# A nanobody against CREA, mutation by mutation

An aspartate sits in a loop of the CREA protein, with a proline just before it and a glutamine two places after. This loop and its neighbouring strands are the site for our binder, a 117-residue nanobody.

Target sequence: MTHKIAYAMLALILPLTACGGDKEVGEFKNDWLGNEIKIKQLQDPDIQGIVCHLSYFDRGVWDRLGKGNWFENPSNSSISCLQSGPIRIGRIDLDKSGEEVFDQNQSLVFKQLAVRRIYDADSDSLMYVSYSRKIVDGSAKMSLSTVPLFGRDVTWQNGKPASGN

Starting nanobody: QVQLVESGGGLVQSGDSLRLSCTASGRFSIINFMGWYRQAPGKRRELVADITIRGSTYYADSVKGRFTISRDNTKDTVYLQMNSLKPEDTAVYYCNAAIQIPAEDYWGKGTQVTVSS

Folding the sequences together gives this model.
């Protein structure tokens, strides 16, 4: 179980870059209150050859302190994933519910957002869903990205699942 | 940029055990897979075992039940415990590390394992 909450509190610990699956790669100001849109590069820990980018809203400290952030609706996020090289797939959950790929304790963003990977055997595709953990106004905020595997350079380390499973 | 240093090979008798280790150094993103390949003279290099950063393992059928792979992510080190060694396990064993960004494989120089009957 990795806990990223205390990275700053554990200043004597060497950088855990090998344990992180995410890296900020872009940002710009959304407004004059210090709110930003940030882009994280995400690395699936069980699959080589796929990279994802997640955009999300990061509220500024002034907005958080002045507005009581506990009561605001979840912000949108958007994910896009693509093949970045030969794909090698380790053991992954093949149920229709899939699995979360990043622990909510890895960074502050994953306390509010989740990224889930689901394999669709019929289309031979990996689907990545980013979604808010909090439901407001009847639904989670979500986005979907699909990476096709058919006809690609793909190695299933534990054997390719049969279609329809 | 990324260097892999293997150790633990040698000459042993059939039925003996060896433990290989391989440490990655340099600057790199996460290493999705670390593992071991082997190549006997006149044969193609084959995957023996690998392990993901989350601990999911794969073993070739020829070594299942005899070999155990493990990984220490804090040291970027992978281990292969080889038990009940057979002469057909004789090969040069290569450490592999699969880096996500850029999506590249790195290889060690290899360590010889020789199993006499």

Structures and binding effects here are all computed, not measured, and may be mistaken. Numbering runs sequentially along each chain and follows no antibody scheme.

At the start, the binder's CDR1 meets target Gln43 through Gln48, CDR2 reaches Pro45, Asp46, Arg91 and Gln157, and CDR3 lies along Gln41, Gln43, Gln48 and Arg88. Mutations are always in the binder, and each mutant is compared with the parent, the best design so far.

## R54M

R54M is worth a look, because it is predicted to impair binding. In the parent, Arg54 of CDR2 rests against target Pro45 and Asp46 and forms a salt bridge with Asp46, although it also lies near the like charge of target Arg117.

Methionine is long and flexible but neutral, and the mutant cannot be placed reliably on the target. The salt bridge probably outweighs any repulsion from Arg117. The parent stays.

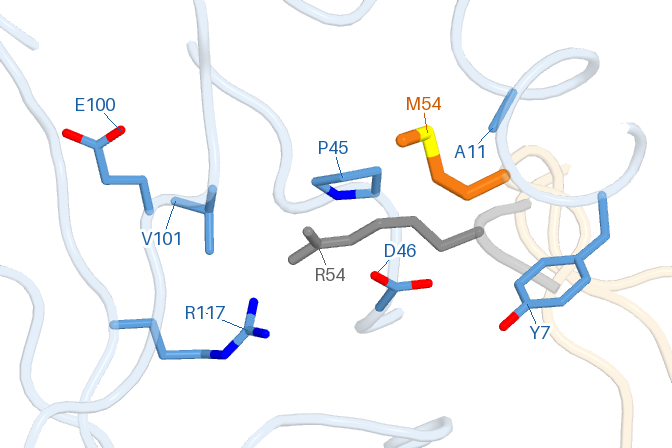
R54M among target Pro45, Asp46, Glu100, Val101 and Arg117, with the old side chain gray, the new one orange and target residues blue. In every panel, a dashed line is a polar contact in that particular model; the discussion ignores those that don't recur across predictions.

## R54L

The next change is R54L, and the predicted outcome is a decline in binding. Leucine could in principle cover target Pro45, but it has nothing to offer the carboxylate of Asp46. No dependable pose emerges, so we keep arginine.

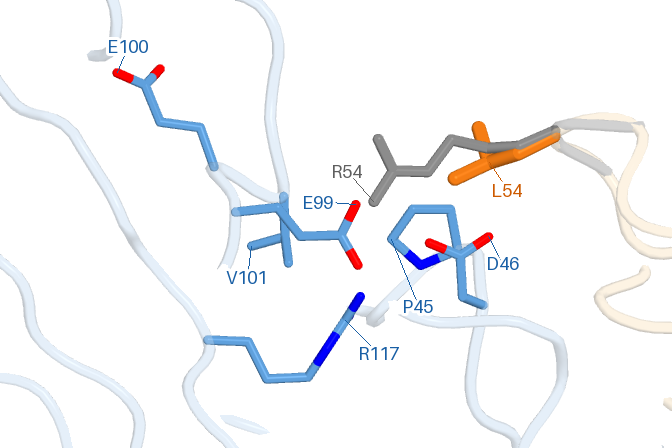
R54L laid onto the parent's pose, near target Pro45, Asp46, Glu99 and Arg117.

## R54Q

The computed binding call for R54Q is a loss. Glutamine can donate hydrogen bonds, but it is shorter than arginine and cannot form the salt bridge to target Asp46. Its complex is also uncertain. Polarity alone seems insufficient here, and the parent is unchanged.

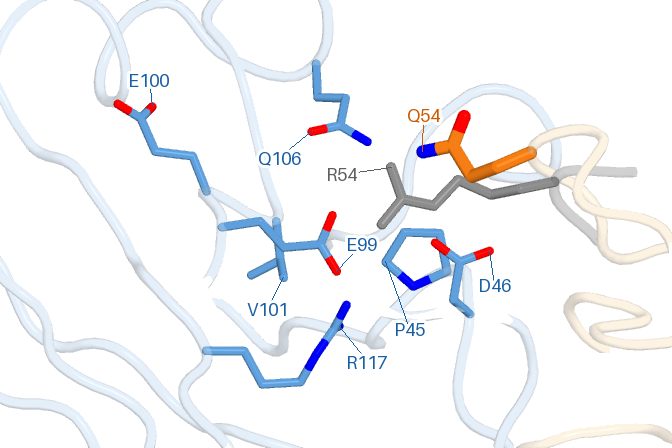
R54Q with target Pro45, Asp46, Glu99, Glu100 and Arg117.

## T57S

T57S leaves predicted binding about where it was. Thr57 in CDR2 uses its backbone to hydrogen-bond to target Arg91, whereas Ser57 only grazes Arg91 and Asn158. Neither that bond nor threonine's methyl group appears decisive. With nothing gained, Thr57 stays.

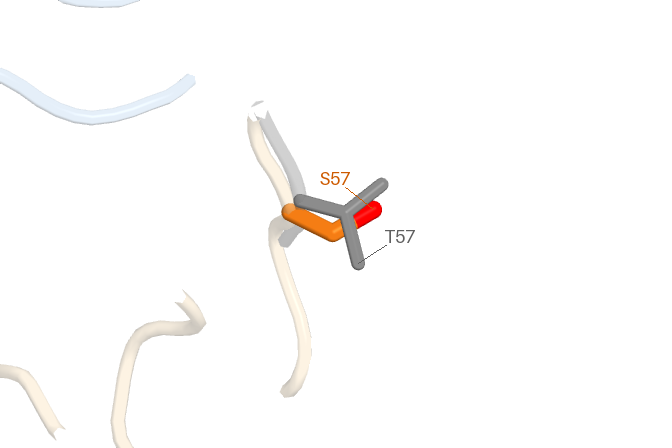
T57S, with no target residue close enough to be drawn.

## I53H+S56N

Two changes are made in CDR2, I53H+S56N, and the predicted outcome is a large improvement. His53 keeps the contact that isoleucine had with target Pro45 and adds a backbone-to-backbone hydrogen bond with it. Ser56 scarcely reached target Arg91, but Asn56 lies against that residue and hydrogen-bonds to its backbone and to Asp46. Elsewhere, binder Thr52 gains a hydrogen bond to Asp46, and Ser29 gains one to Gln43.

Asparagine's amide reaches farther than serine's hydroxyl, which plausibly lets it bridge two target loops. The mutations arrive together, however, so the credit belongs to the pair. This mutant becomes the parent.

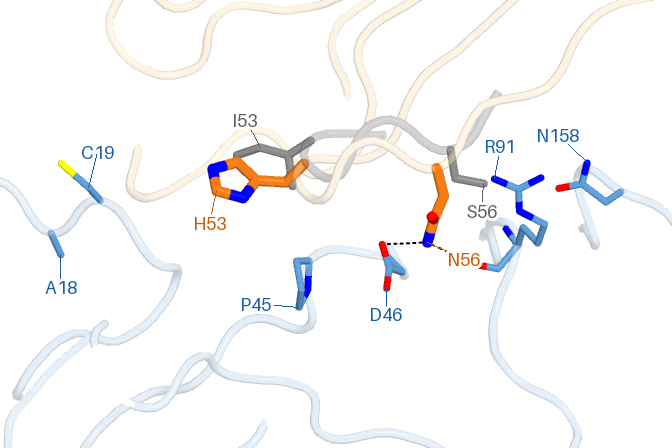
I53H+S56N beside target Cys19, Pro45, Asp46 and Arg91.

## N56S+D105N

The computed call for N56S+D105N is a large loss of binding. Back as serine, position 56 holds the backbone of target Arg91 but lets go of Asp46. In CDR3, the parent's Asp105 has a salt bridge to target Arg88 and a hydrogen bond to Gln48, while neutral Asn105 manages only a hydrogen bond to Arg88.

Either change could be costly, and this mutant cannot separate them. Neither is kept.

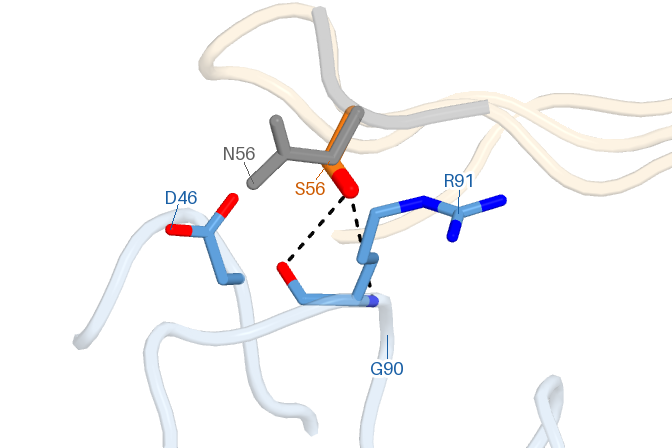
The N56S mutation of this pair, with target Asp46, Gly90 and Arg91.

## D50S+N56S

D50S+N56S deserves a look, because it is predicted to impair binding severely. In the parent, CDR2 residue Asp50 hydrogen-bonds to target Gln157, and Asn56 links Asp46 with Arg91. With both shortened to serine, the model finds no convincing arrangement.

Serine may lack the reach for these bonds. N56S is common to this mutant and the previous one, which makes it a suspect, but it is never tested alone. The parent stands.

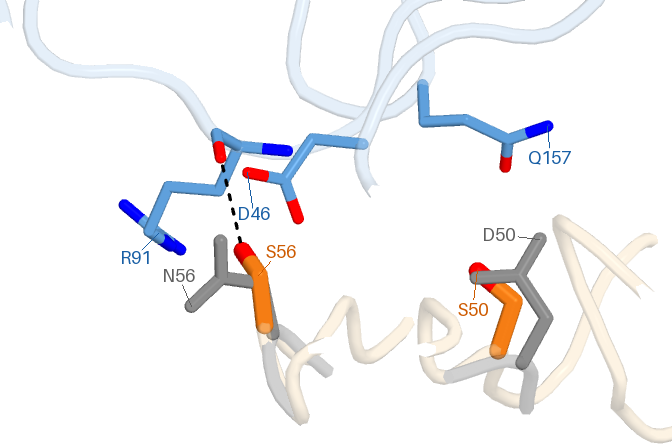
D50S+N56S with target Asp46, Arg91 and Gln157.

## R54Y

With R54Y, the predicted outcome is a steep decline in binding. In the current parent, Arg54 forms salt bridges with target Asp46 and Glu99, hydrogen-bonds to the backbone of Glu100, and touches Pro45 and Val101.

Tyrosine brings a rigid, uncharged ring to this acidic patch, and the pose becomes unreliable. Every replacement tried here removes the positive charge, the likeliest common cause of the losses. Arg54 is retained.

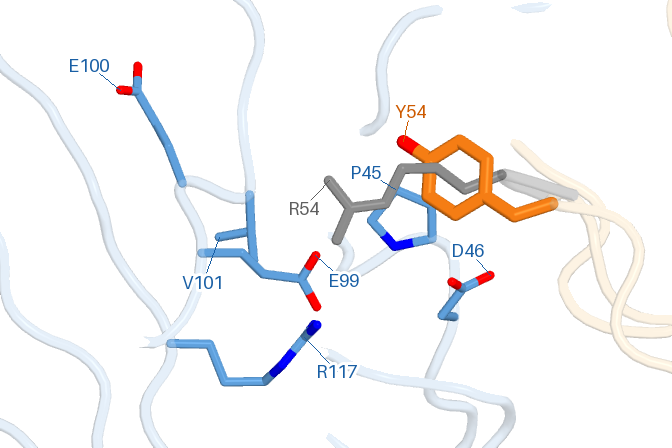
R54Y among target Pro45, Asp46, Glu99, Glu100 and Val101.

## I99M

The predicted binding call for I99M is essentially no change. Ile99 in CDR3 hydrogen-bonds to target Gln48 through its backbone, and methionine does the same. Binder Gln100 loses its contact with target Gln43, and Glu104 its backbone bond to Gln48, at no evident net cost. The parent keeps isoleucine.

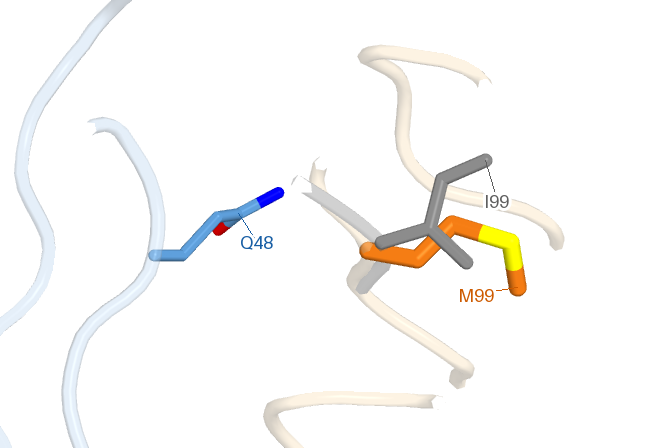
I99M next to target Gln48.

## D105T

D105T merits attention because it weakens predicted binding. Threonine gives up both the salt bridge to target Arg88 and the hydrogen bond to Gln48, which it now merely brushes.

Here position 105 changes alone. Together with the earlier asparagine, the result suggests that Arg88 is best met by a negative charge. Asp105 stays.

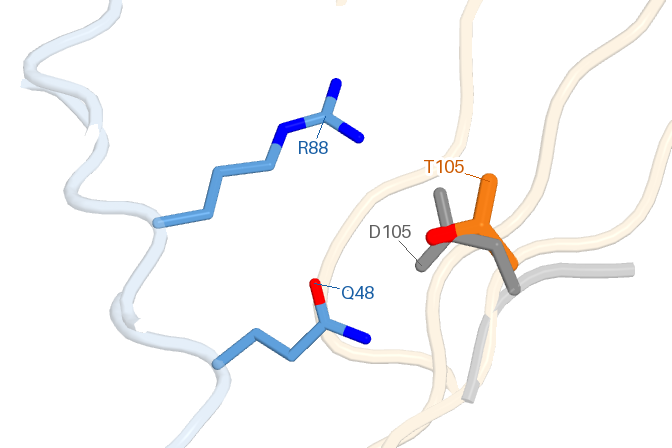
D105T with target Gln48 and Arg88.

## Y58V

A change is made at the end of CDR2, Y58V, and the predicted outcome is better binding. Valine contacts target Gln157 and Asn158 just as tyrosine did, and the binder's framework residue Tyr37 gains a hydrogen bond to Gln157.

One reading is that the smaller side chain lets this target loop settle more comfortably against the nanobody. Y58V is carried forward alongside I53H+S56N.

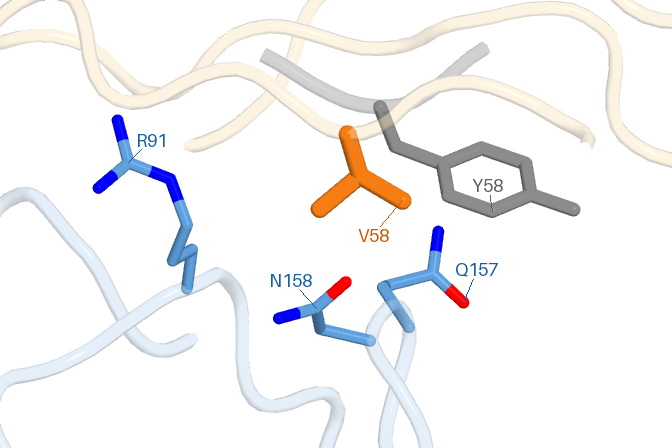
Y58V near target Arg91, Gln157 and Asn158.

## S29Y+V58F

The computed call for S29Y+V58F is a loss of binding. In CDR1, Ser29 had a hydrogen bond to target Gln43. Tyr29 instead lies along Gly21, Asp22 and Lys23, bonding to the backbone of Asp22. Phe58 still meets Gln157 and Asn158, but the bond from binder Tyr37 to Gln157 disappears, while Arg54 picks up contact with target Val101.

New contacts therefore do not guarantee a better design. The parent is unchanged.

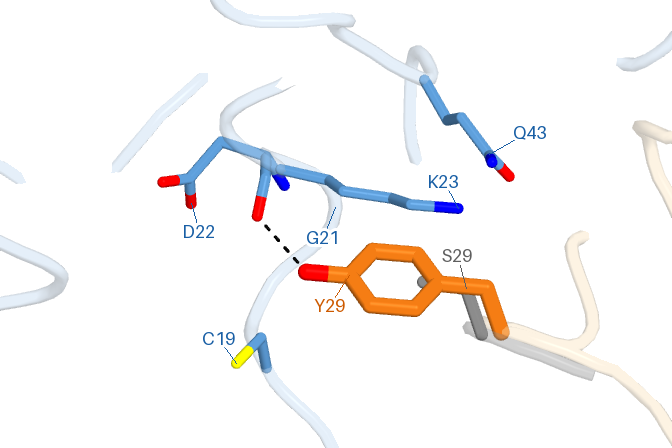
The S29Y mutation of this pair, with target Gly21, Asp22, Lys23 and Gln43.

## V58F

V58F alone is worth a look, because it is predicted to impair binding greatly. The ring touches the same target residues as valine, Gln157 and Asn158, and binder Phe33 gains contact with Gln157. Yet the hydrogen bonds from binder Tyr37 to Gln157 and from Asn96 to target Arg88 are lost.

Both tyrosine and phenylalanine trail valine, which points to aromatic bulk as the problem. The milder loss in the double mutant hints that Tyr29 compensates in part. We keep Val58.

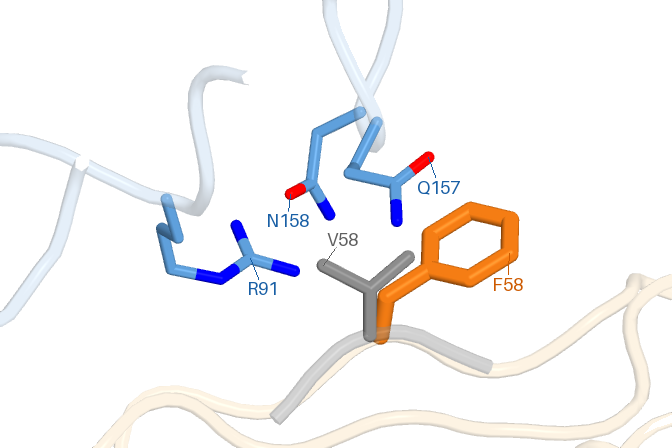
V58F near target Arg91, Gln157 and Asn158.

## I99L

For I99L, the predicted outcome is a decline in binding. Leucine preserves the backbone hydrogen bond to target Gln48, and binder Arg54 gains contact with Val101. These contacts do not explain why leucine loses ground when methionine did not. Ile99 remains.

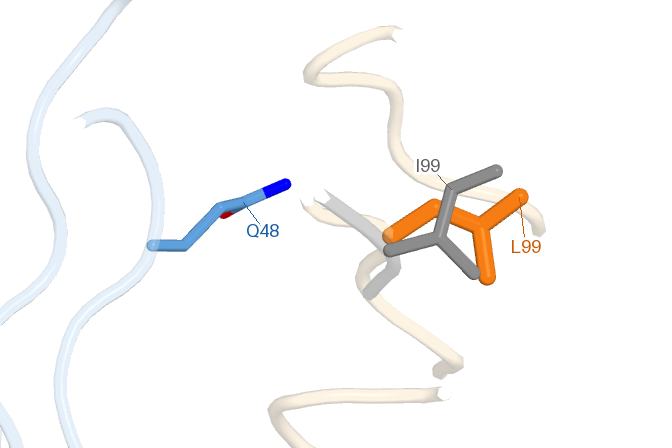
I99L next to target Gln48.

## D50R+A103W

The predicted binding call for D50R+A103W is a heavy loss. The parent's Asp50 lies against target Gln157 and hydrogen-bonds to it, while Ala103 in CDR3 sits lightly by Gln48, Gly49, Ser84 and Gly85. The mutant has no trustworthy pose.

Arginine reverses the charge at one position, and tryptophan adds great bulk at the other. Either might disrupt the fit, and neither is adopted.

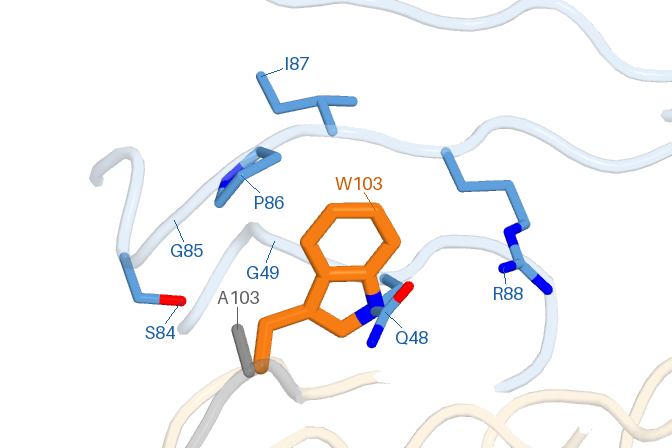
The A103W mutation of this pair laid onto the parent's pose, near target Gln48, Gly49, Ser84, Gly85 and Arg88.

## N32V

N32V repays a look, because it improves predicted binding. Asn32 in CDR1 hydrogen-bonds to the backbone of target Asp44 and Ile47. Valine gives up those bonds and nestles against Asp46, Ile47 and Gln48. Around it, binder Ile30 gains a backbone hydrogen bond to Gln43 and contact with Pro45, and Ser29 loses its bond to Gln43. Binder Phe33 exchanges contact with Asp46 and Ile47 for contact with Gln157.

Hydrogen bonds at an interface must repay the cost of shedding water, so a snug nonpolar group may simply be the better bargain here. The mutation is kept.

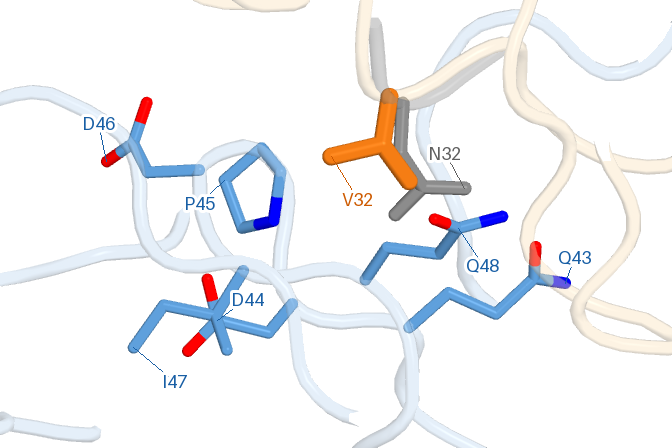
N32V against the target stretch from Gln43 to Gln48.

## What CREA wants from a binder

The best design overall carries N32V+I53H+S56N+Y58V. Its modelled interface is confident, and it is predicted to bind far better than the starting nanobody.

Final nanobody: QVQLVESGGGLVQSGDSLRLSCTASGRFSIIVFMGWYRQAPGKRRELVADITHRGNTVYADSVKGRFTISRDNTKDTVYLQMNSLKPEDTAVYYCNAAIQIPAEDYWGKGTQVTVSS

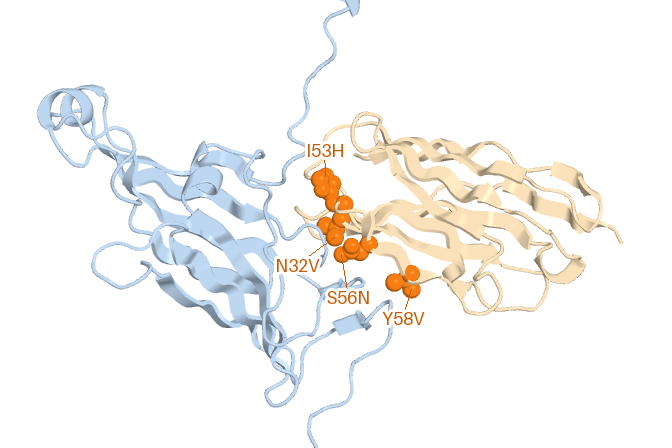
The final complex, with the target pale blue, the binder pale orange and the side chains that differ from the start as orange spheres.

The predictions favor a polar CDR2 gathered around target Asp46. Binder Arg54 supplies a positive charge for Asp46 and Glu99, Thr52 and Asn56 add hydrogen bonds to Asp46, and His53 sits against Pro45. His53 and Asn56 are supported as a pair. Target Arg88 is best served by the negative charge of binder Asp105, which also bonds to Gln48.

Compact, branched nonpolar side chains are favored at binder position 32, against target Asp46 through Gln48, and at position 58, against Gln157 and Asn158. Binder Asp50 is worth retaining for its bond to Gln157, though it was only changed alongside other mutations. Phe33, Gln100 and Ile101 also carry the modelled interface but remain untested.

Serine at binder position 57 and methionine at 99 are tolerated without benefit. The predictions argue against neutral residues at 54 or 105, aromatic rings at 58, leucine at 99, and the combination of arginine at 50 with tryptophan at 103.